# Designing a minibinder against 5-formyltetrahydrofolate cyclo-ligase

The surface covered here, on 5-formyltetrahydrofolate cyclo-ligase from Pasteurellaceae, is a patchwork of loops, strands and short helices. It offers aromatic rings, prolines and aliphatic side chains, interspersed with polar groups. Our binder has 88 residues. All structures and outcomes below come from comparing computed models, and none is measured.

Target sequence: MQSHSVQTRRQLRQSILNERAKLALEQQSIASFNLIPQALALINQYHTEHIALYLPFNSEISPLPLIERLQQQNKSLYLPILHPFAKGHLFFQQYDAETLFITHKFGMQQPKPDVRKVKPLNEIEMIFTPLLACDKSGNRLGYGGGFYDRTLALTPQAISVGLAYPFQFVENLPTEPWDIPLNHLIIGDIK

Starting binder sequence: MLTEEEKIEKIKKYAEAIKNLPLVSLKDDLRNLRLLRKLIRVVKKSSEEYKEIIFEAFDGYDPEYLEMFIEEVIEDNDDEEEEEEEEE

The two are predicted to dock like this:
């Protein structure tokens, strides 16, 4: 039986996904570039070198232009791969020009697994985190799989940064006791 | 040089250790990664028989995805043997 909070979270997820599906490609592109100055400011503030990001899926706000900028700055970049044994957990694998990719069911992409390039979680300094919704307190609503909740719980030393479109920012997000709030939120304007 | 029997015993040992390791801390994450690396190194140039042993040890996991990890090691890693590290 789902609680009222769970039903509200499901409804919010559905509403946000609907809004995201309406975004024109131009709006997505504008947002992906508009997040860069804020992201670079945080990276400089914390002097981070080892930075985890993500590949956008289903019109998520894209960190790809940011990734390109960080490559030009010679930062060490990592992308999530599914943990082969611990369901609901992620490894973070080094991303570079030679990285090959695989596509999972439903079109989700990740680097082709190479255990030699997996970075121990304690060595990741900043994690750019995908989300469906967020609020001013840093609360985050994910897709329901718990992948980033588990990741953030294991890496309290890493600076977590959510990336969101303006409509993903809500007034008060319903929360659960196990939720791990973000350290920072970046809104990428669509205009 | 490890015999085939020794390789099989190490595969079973590492698979059992991986299956039983809770992932609740950074120490567990580090240990899990080290065990996975040891397992993959033993599987280097494995026959299809080693794949079956691994799949049996990890029943209930995605066999296609697990196979990608194994095939990646076989195709992309150097052919070096290493001493087994002490487990804690």
């Amino acid at each position: 039986m789902q609680s009222h909070s769970v039903q509200t979270r499901r409804q919010l997820r559905q509403s946000i996904l609907n809004e995201r599906a309406k975004l024109a490609l131009e709006q997505q592109s504008i947002a992906s570039f508009n997040l860069i100055p804020q992201a670079l400011a945080l990276i400089n503030q914390y002097h981070t070198e080892h930075i985890a990001l993500y590949l956008p899926f289903n019109s998520e706000i894209s960190p790809l232009p940011l990734i390109e900028r960080l490559q030009q700055q010679n930062k060490s970049l990592y992308l999530p791969i599914l943990h082969p044994f611990a369901k609901g957990h992620l490894f973070f694998q080094q991303y570079d020009a030679e990285t090959l990719f695989i596509t999972h069911k439903f079109g989700m992409q990740q680097p082709k697994p190479d255990v030699r390039k997996v970075k121990p979680l304690n060595e990741i300094e900043m994690i750019f985190t995908p989300l469906l919704a967020c609020d001013k307190s840093g609360n985050r609503l994910g897709y329901g799989g718990g992948f980033y909740d588990r990741t953030l719980a294991l890496t309290p030393q890493a600076i977590s940064v959510g990336l969101a479109y303006p409509f993903q920012f809500v007034e008060n997000l319903p929360t659960e006791p196990w939720d791990i709030p973000l350290n920072h939120l970046i809104i990428g304007d669509i205009k | 040089m490890l015999t085939e029997e020794e390789k099989i015993e190490k595969i079973k040992k590492y698979a059992e250790a991986i299956k039983n390791l809770p992932l609740v801390s950074l120490k567990d994450d580090l240990r899990n990664l080290r065990l996975l690396r040891k397992l993959i190194r033993v599987v280097k140039k494995s026959s299809e028989e080693y794949k079956e042993i691994i799949f049996e040890a990890f029943d209930g996991y995605d066999p296609e995805y697990l196979e990608m990890f194994i095939e990646e090691v076989i195709e992309d890693n150097d052919d070096e043997e290493e001493e087994e590290e002490e487990e804690e």

At the outset, binder helix 2 runs across the target's Phe85, Phe91, Val115, Val118, Pro120 and Leu121. Binder helix 4 meets a neighbouring patch around the target's Pro84, Ile102 and Pro113. Each round changes the binder and compares the result with the working design, meaning the best one so far.

## Round 1: L30D

Leu30, in binder helix 2, rests against the target's Pro120 and Asn122. Replacing it with aspartate is predicted to be damaging, and the change is dropped.

The variant has no reliable placement on the target, so its contacts cannot be read. A carboxylate is probably a poor substitute for leucine beside a nonpolar proline ring.

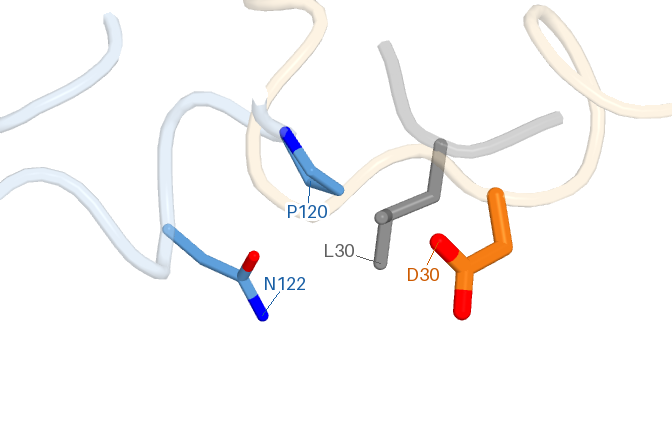
L30D beside Pro120 and Asn122, with the old side chain gray, the new one orange and target residues blue. Throughout, dashed lines are the polar contacts of just the one model drawn; the description keeps to bonds found in a majority of the models.

## Round 2: L36N

Further along helix 2, Leu36 touches the target's Pro84, Phe85, Phe91 and Val115. With asparagine here, computed binding goes down, so leucine stays.

Again no trustworthy complex emerges. Asparagine is close to leucine in size, but its amide needs hydrogen-bond partners, which these greasy side chains are unlikely to supply.

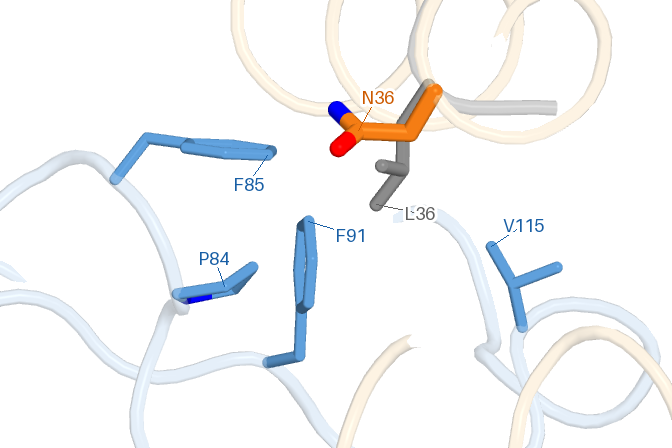
L36N with the target's Pro84, Phe85, Phe91 and Val115.

## Round 3: N32S + D59E

Asn32 in helix 2 hydrogen-bonds to the target's His83, while Asp59 sits in a binder loop with no lasting target contact. The modelled interface improves greatly, and both changes enter the working design.

Ser32 keeps the bond to His83, and Glu59 makes no stable contact. Nearby, binder Asp29 gains contact with the target's Leu154 but loses its hydrogen bond to the target backbone. A smaller side chain at 32 may let the helix settle closer, but the contacts do not explain so large a gain, and neither change is tested alone.

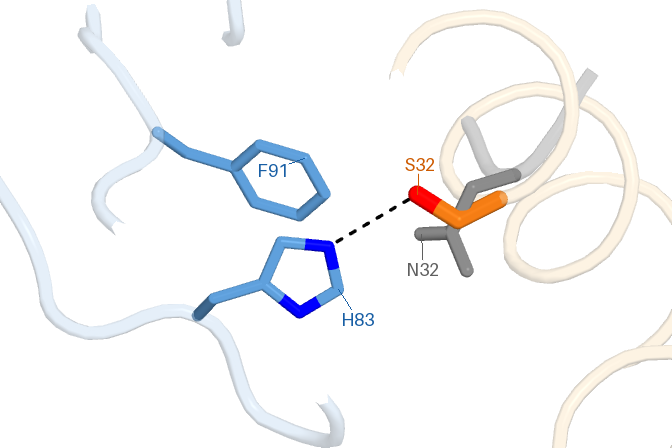
N32S with the target's His83 and Phe91.

## Round 4: E67K

Glu67 belongs to helix 4 and has no consistent partner on the target. Reversing its charge is predicted to be tolerated, with no clear gain, and the working design keeps glutamate.

Lys67 finds no partner either. Charge presumably matters little at a position that does not engage the target.

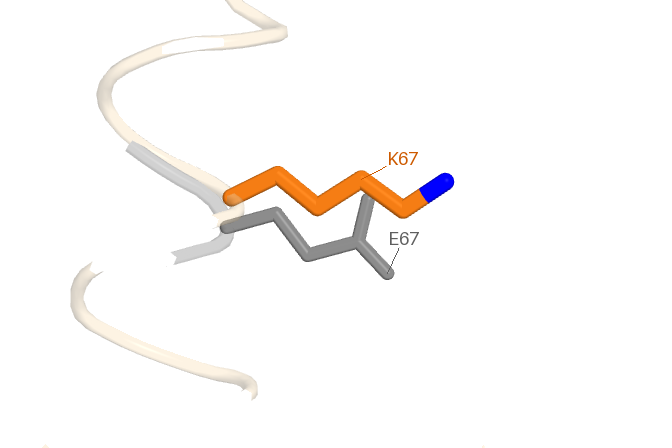
E67K, with no target residue near enough to be drawn.

## Round 5: L33D + R37Y

Both positions lie in helix 2. Leu33 contacts the target's Phe91, Val118 and Pro120, while Arg37 leans on target Val115 and hydrogen-bonds to the backbone of Val115 and Val118. The pair is expected to hurt badly and is discarded.

The model cannot settle on a bound arrangement. Aspartate would put charge into a hydrophobic patch, and tyrosine cannot reproduce arginine's array of hydrogen-bond donors. Either or both could be responsible.

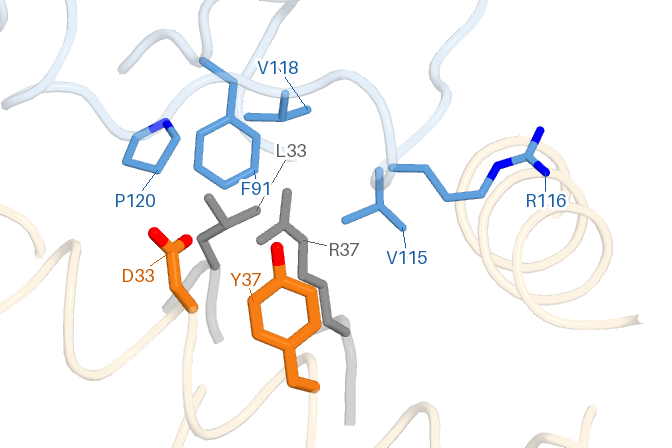
L33D + R37Y with the target's Phe91, Val115, Arg116, Val118 and Pro120.

## Round 6: L36T

In the working design, Leu36 now lies against the target's Phe85 and Val115. Computed binding goes up sharply with threonine, and Thr36 is carried forward.

Thr36 touches the target's Phe85 and Phe91, and binder Leu26 picks up target Leu154 and Thr155. Threonine is polar like the asparagine of round 2, but it branches close to the backbone and carries a methyl group. A compact side chain with some nonpolar surface may let the helix seat better against the rings.

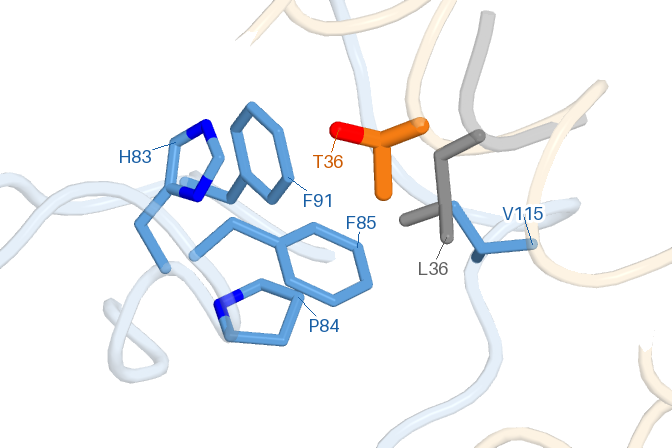
L36T among the target's His83, Pro84, Phe85, Phe91 and Val115.

## Round 7: D29E

Asp29, early in helix 2, contacts the target's Leu121 and once more hydrogen-bonds to its backbone. When it is lengthened to glutamate, the modelled interface deteriorates, so the change is not adopted.

Glu29 touches the target's Leu121 and Leu154 but lacks the backbone bond. Binder Leu26 also loses target Leu154 and Thr155. In this setting, those losses seem to outweigh gains elsewhere, including a backbone hydrogen bond from binder Gly60 to target Lys87.

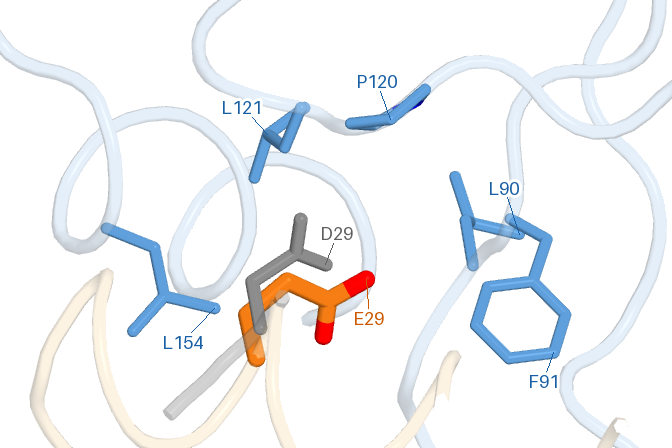
D29E near the target's Pro120, Leu121 and Leu154.

## Round 8: D29E + L66I

The same change at Asp29, beside target Leu121, is now paired with one at Leu66, a helix 4 residue touching target Phe85. Together they are predicted to be tolerated, leaving things about level, and the working design stands.

Glu29 behaves as before, and Ile66 still meets Phe85. Comparison with round 7 suggests that isoleucine offsets the cost of glutamate, though the contacts do not show how.

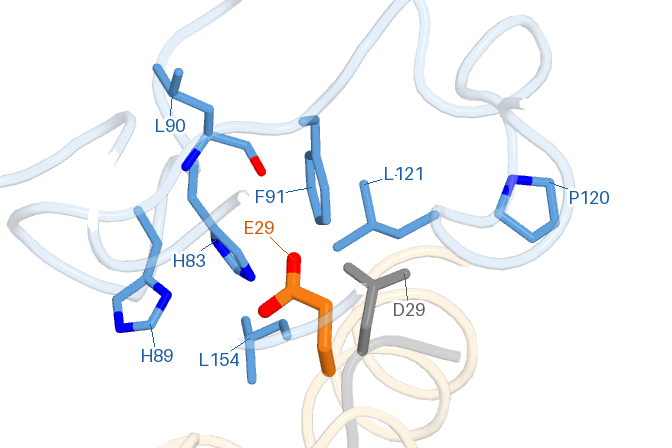
D29E, from the paired change, with the target's Phe91, Pro120, Leu121 and Leu154.

## Round 9: I18V + L26N + L33I + T36V

Ile18 in helix 1 touches the target's Phe85. In helix 2, Leu26 covers target Leu121, Asn122, Leu154 and Thr155, Leu33 meets Phe91, Val118 and Pro120, and Thr36 meets Phe85 and Phe91. Computed binding barely moves, and none of the changes is kept.

Val18 and Ile33 retain their partners, and Val36 adds target Pro84. Asn26 packs only against target Asn122, but its backbone hydrogen-bonds to that of Leu154. Similar shapes probably preserve the fit at 18, 33 and 36, although gains and losses could be cancelling.

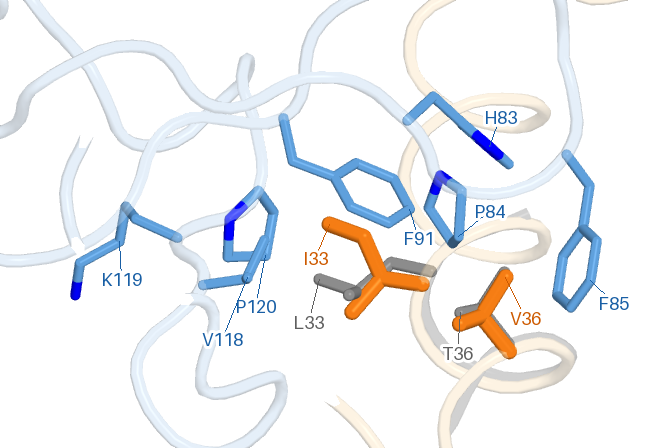
L33I and T36V with the target's Pro84, Phe85, Phe91, Val118 and Pro120.

## Round 10: L26T + F58Y

Leu26 spans the target's Leu121, Asn122, Leu154 and Thr155, and Phe58, in a binder loop, sits against target Phe85. This combination is predicted to be severely damaging and is set aside.

Tyr58 still touches Phe85, while Thr26 reaches only Asn122. Asn26 lost the same packing in round 9, but it came with a backbone bond and different companions. Uncompensated loss of packing is thus a plausible cause, though the new hydroxyl at 58 may contribute.

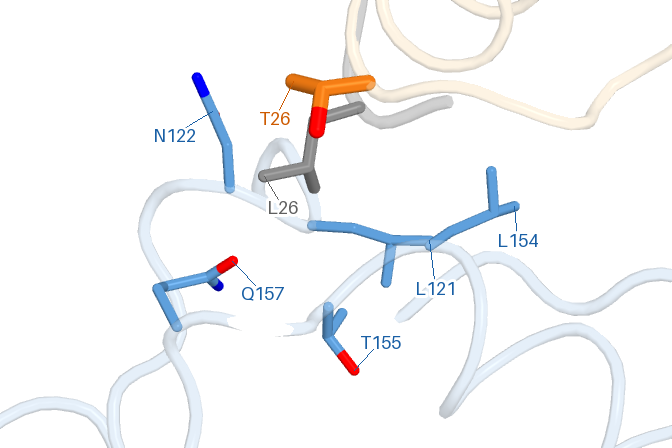
L26T with the target's Leu121, Asn122, Leu154, Thr155 and Gln157.

## Round 11: D76E

Asp76, in a binder loop, forms a salt bridge with the target's Arg116. Glutamate is expected neither to help nor to hurt appreciably, and aspartate remains.

Glu76 holds no regular contact with the target. The bridge therefore seems dispensable, as ion pairs exposed to water often are.

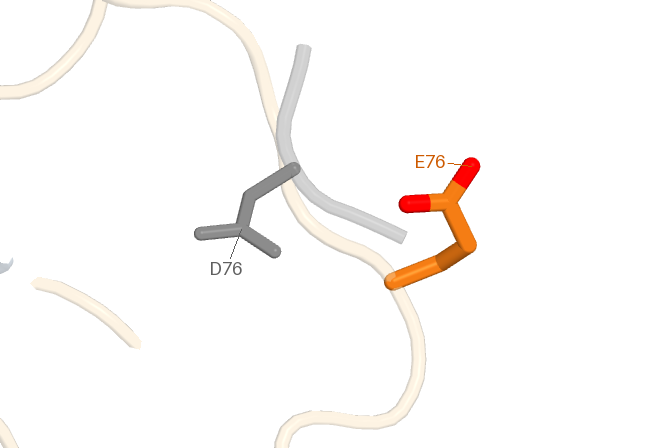
D76E, shown without target residues because none is close enough.

## Round 12: L39H

Leu39 in helix 2 is one of several binder residues gathered around the target's Phe85. With histidine in its place, computed binding goes down steeply, and leucine is retained.

No dependable docking is found. The rigid, polar imidazole probably fits poorly into the nonpolar shell around that ring.

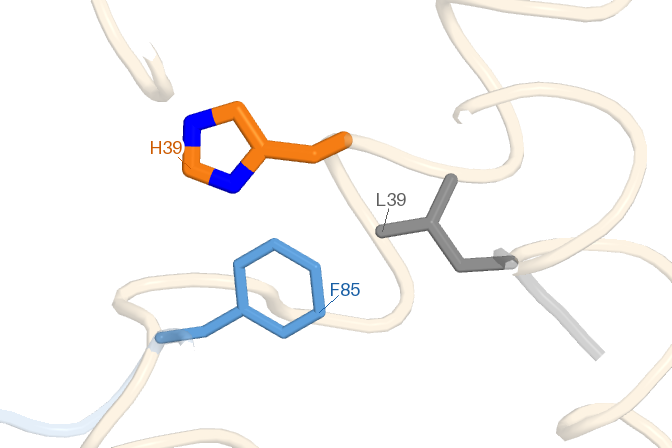
L39H next to the target's Phe85.

## Round 13: V24I + F58Y

Val24, in the loop before helix 2, only grazes the target's Leu154, and Phe58 contacts target Phe85. The modelled interface deteriorates, so the working design takes neither change.

Ile24 brushes target Ala153 and Leu154, and Tyr58 stays on Phe85, so the contacts offer little explanation. Both variants containing Tyr58 fare worse, which casts suspicion on its hydroxyl without isolating it.

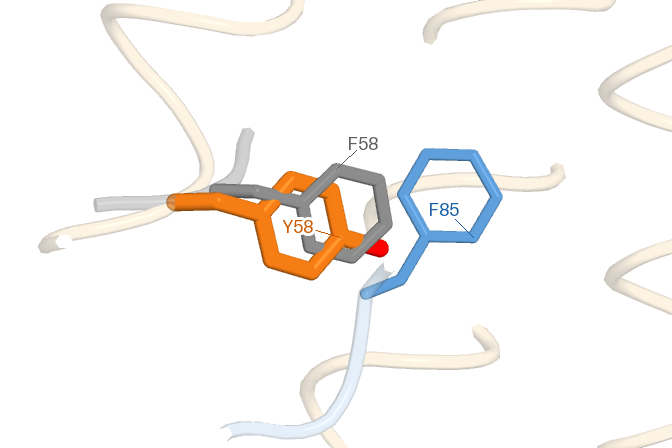
F58Y beside the target's Phe85.

## Round 14: D29E + L33V + L66I + E72K

Asp29 bonds to the backbone of target Leu121, and Leu33 lies on target Phe91, Val118 and Pro120. Leu66 touches target Phe85, while Glu72, in a binder loop, forms a salt bridge with target Lys112. The set is predicted to be advantageous and becomes the working design.

Glu29 now makes the Leu121 backbone bond while packing against target Pro120, Leu121 and Leu154. Val33 and Ile66 keep their partners, and binder Thr36 gains target Val115. Lys72 has no steady contact, but binder Glu71 pairs with Lys112 in this design.

Relative to round 8, the additions are L33V and E72K, so the gain traces to one or both in this background. Perhaps the smaller valine leaves room for glutamate, one helical turn away, to reach the target backbone.

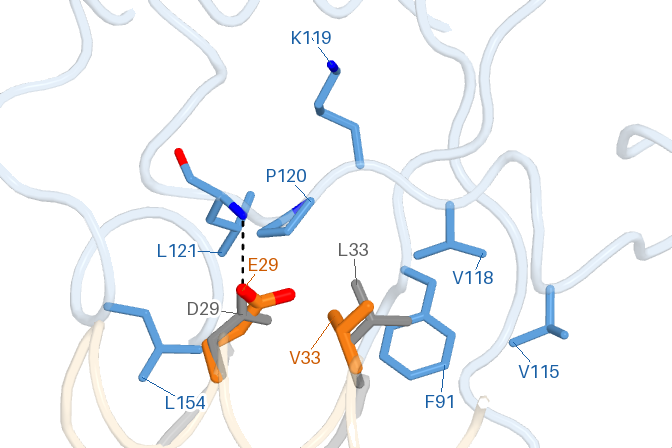
L33V and D29E with the target's Phe91, Val118, Pro120, Leu121 and Leu154.

## Round 15: R37D

Arg37 in helix 2 contacts the target's Val115 and hydrogen-bonds to the backbone at Val115 and Val118. Aspartate is expected to hurt, and arginine stays.

Asp37 still touches Val115, but the hydrogen bonds disappear, as does the salt bridge between binder Glu71 and target Lys112. The likely reason is that backbone carbonyls need donors, which a short carboxylate cannot provide.

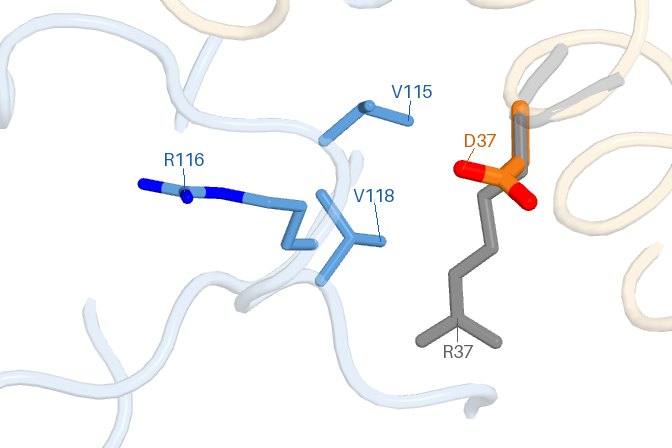
R37D with the target's Val115, Arg116 and Val118.

## The resulting design

The best design overall is that of round 14, which carries D29E + N32S + L33V + T36 in place of Leu36 + D59E + L66I + E72K. Its interface is predicted with confidence, and its computed binding is far better than at the start.

Final binder sequence: MLTEEEKIEKIKKYAEAIKNLPLVSLKDELRSVRLTRKLIRVVKKSSEEYKEIIFEAFEGYDPEYIEMFIEKVIEDNDDEEEEEEEEE

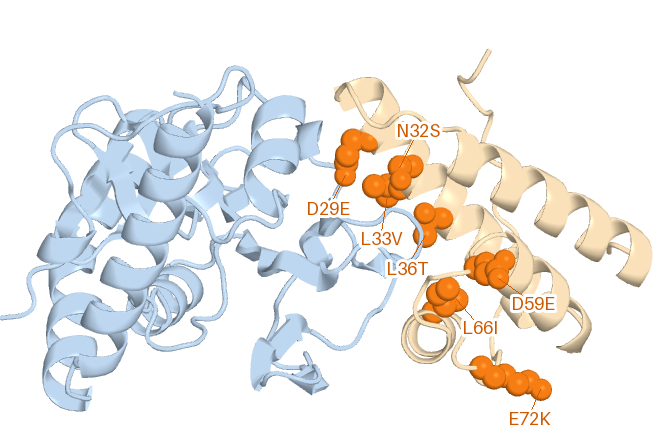
The whole final complex, with the target pale blue, the binder pale orange and side chains that differ from the start shown as orange spheres.

## What this target wants from a binder

The predictions favor a largely nonpolar face on binder helix 2: leucine at 30 against target Pro120, leucine at 39 against Phe85, and an aliphatic residue at 33 over Phe91, Val118 and Pro120. Position 36 does best with something compact and branched, with threonine the clearest case. Leucine at 26 and phenylalanine at 58 are the safer choices, though neither is tested alone.

The favored polar contacts are Arg37 to the target backbone, Ser32 to His83, and an acidic residue at 29 that reaches the backbone of Leu121. Glutamate helps the set at 29 only if it does help at all, since it hurts the modelled interface alone and is kept only alongside other changes. On helix 4, Tyr65, Met68 and Phe69 cover the target patch around Pro84, Ile102 and Pro113, but they are never varied.

The models argue against aspartate at 30 or 37, asparagine at 36 and histidine at 39, and give reason for caution with aspartate at 33, threonine at 26 and tyrosine at 58. The charge at 67 and the salt bridge at 76 appear to matter little.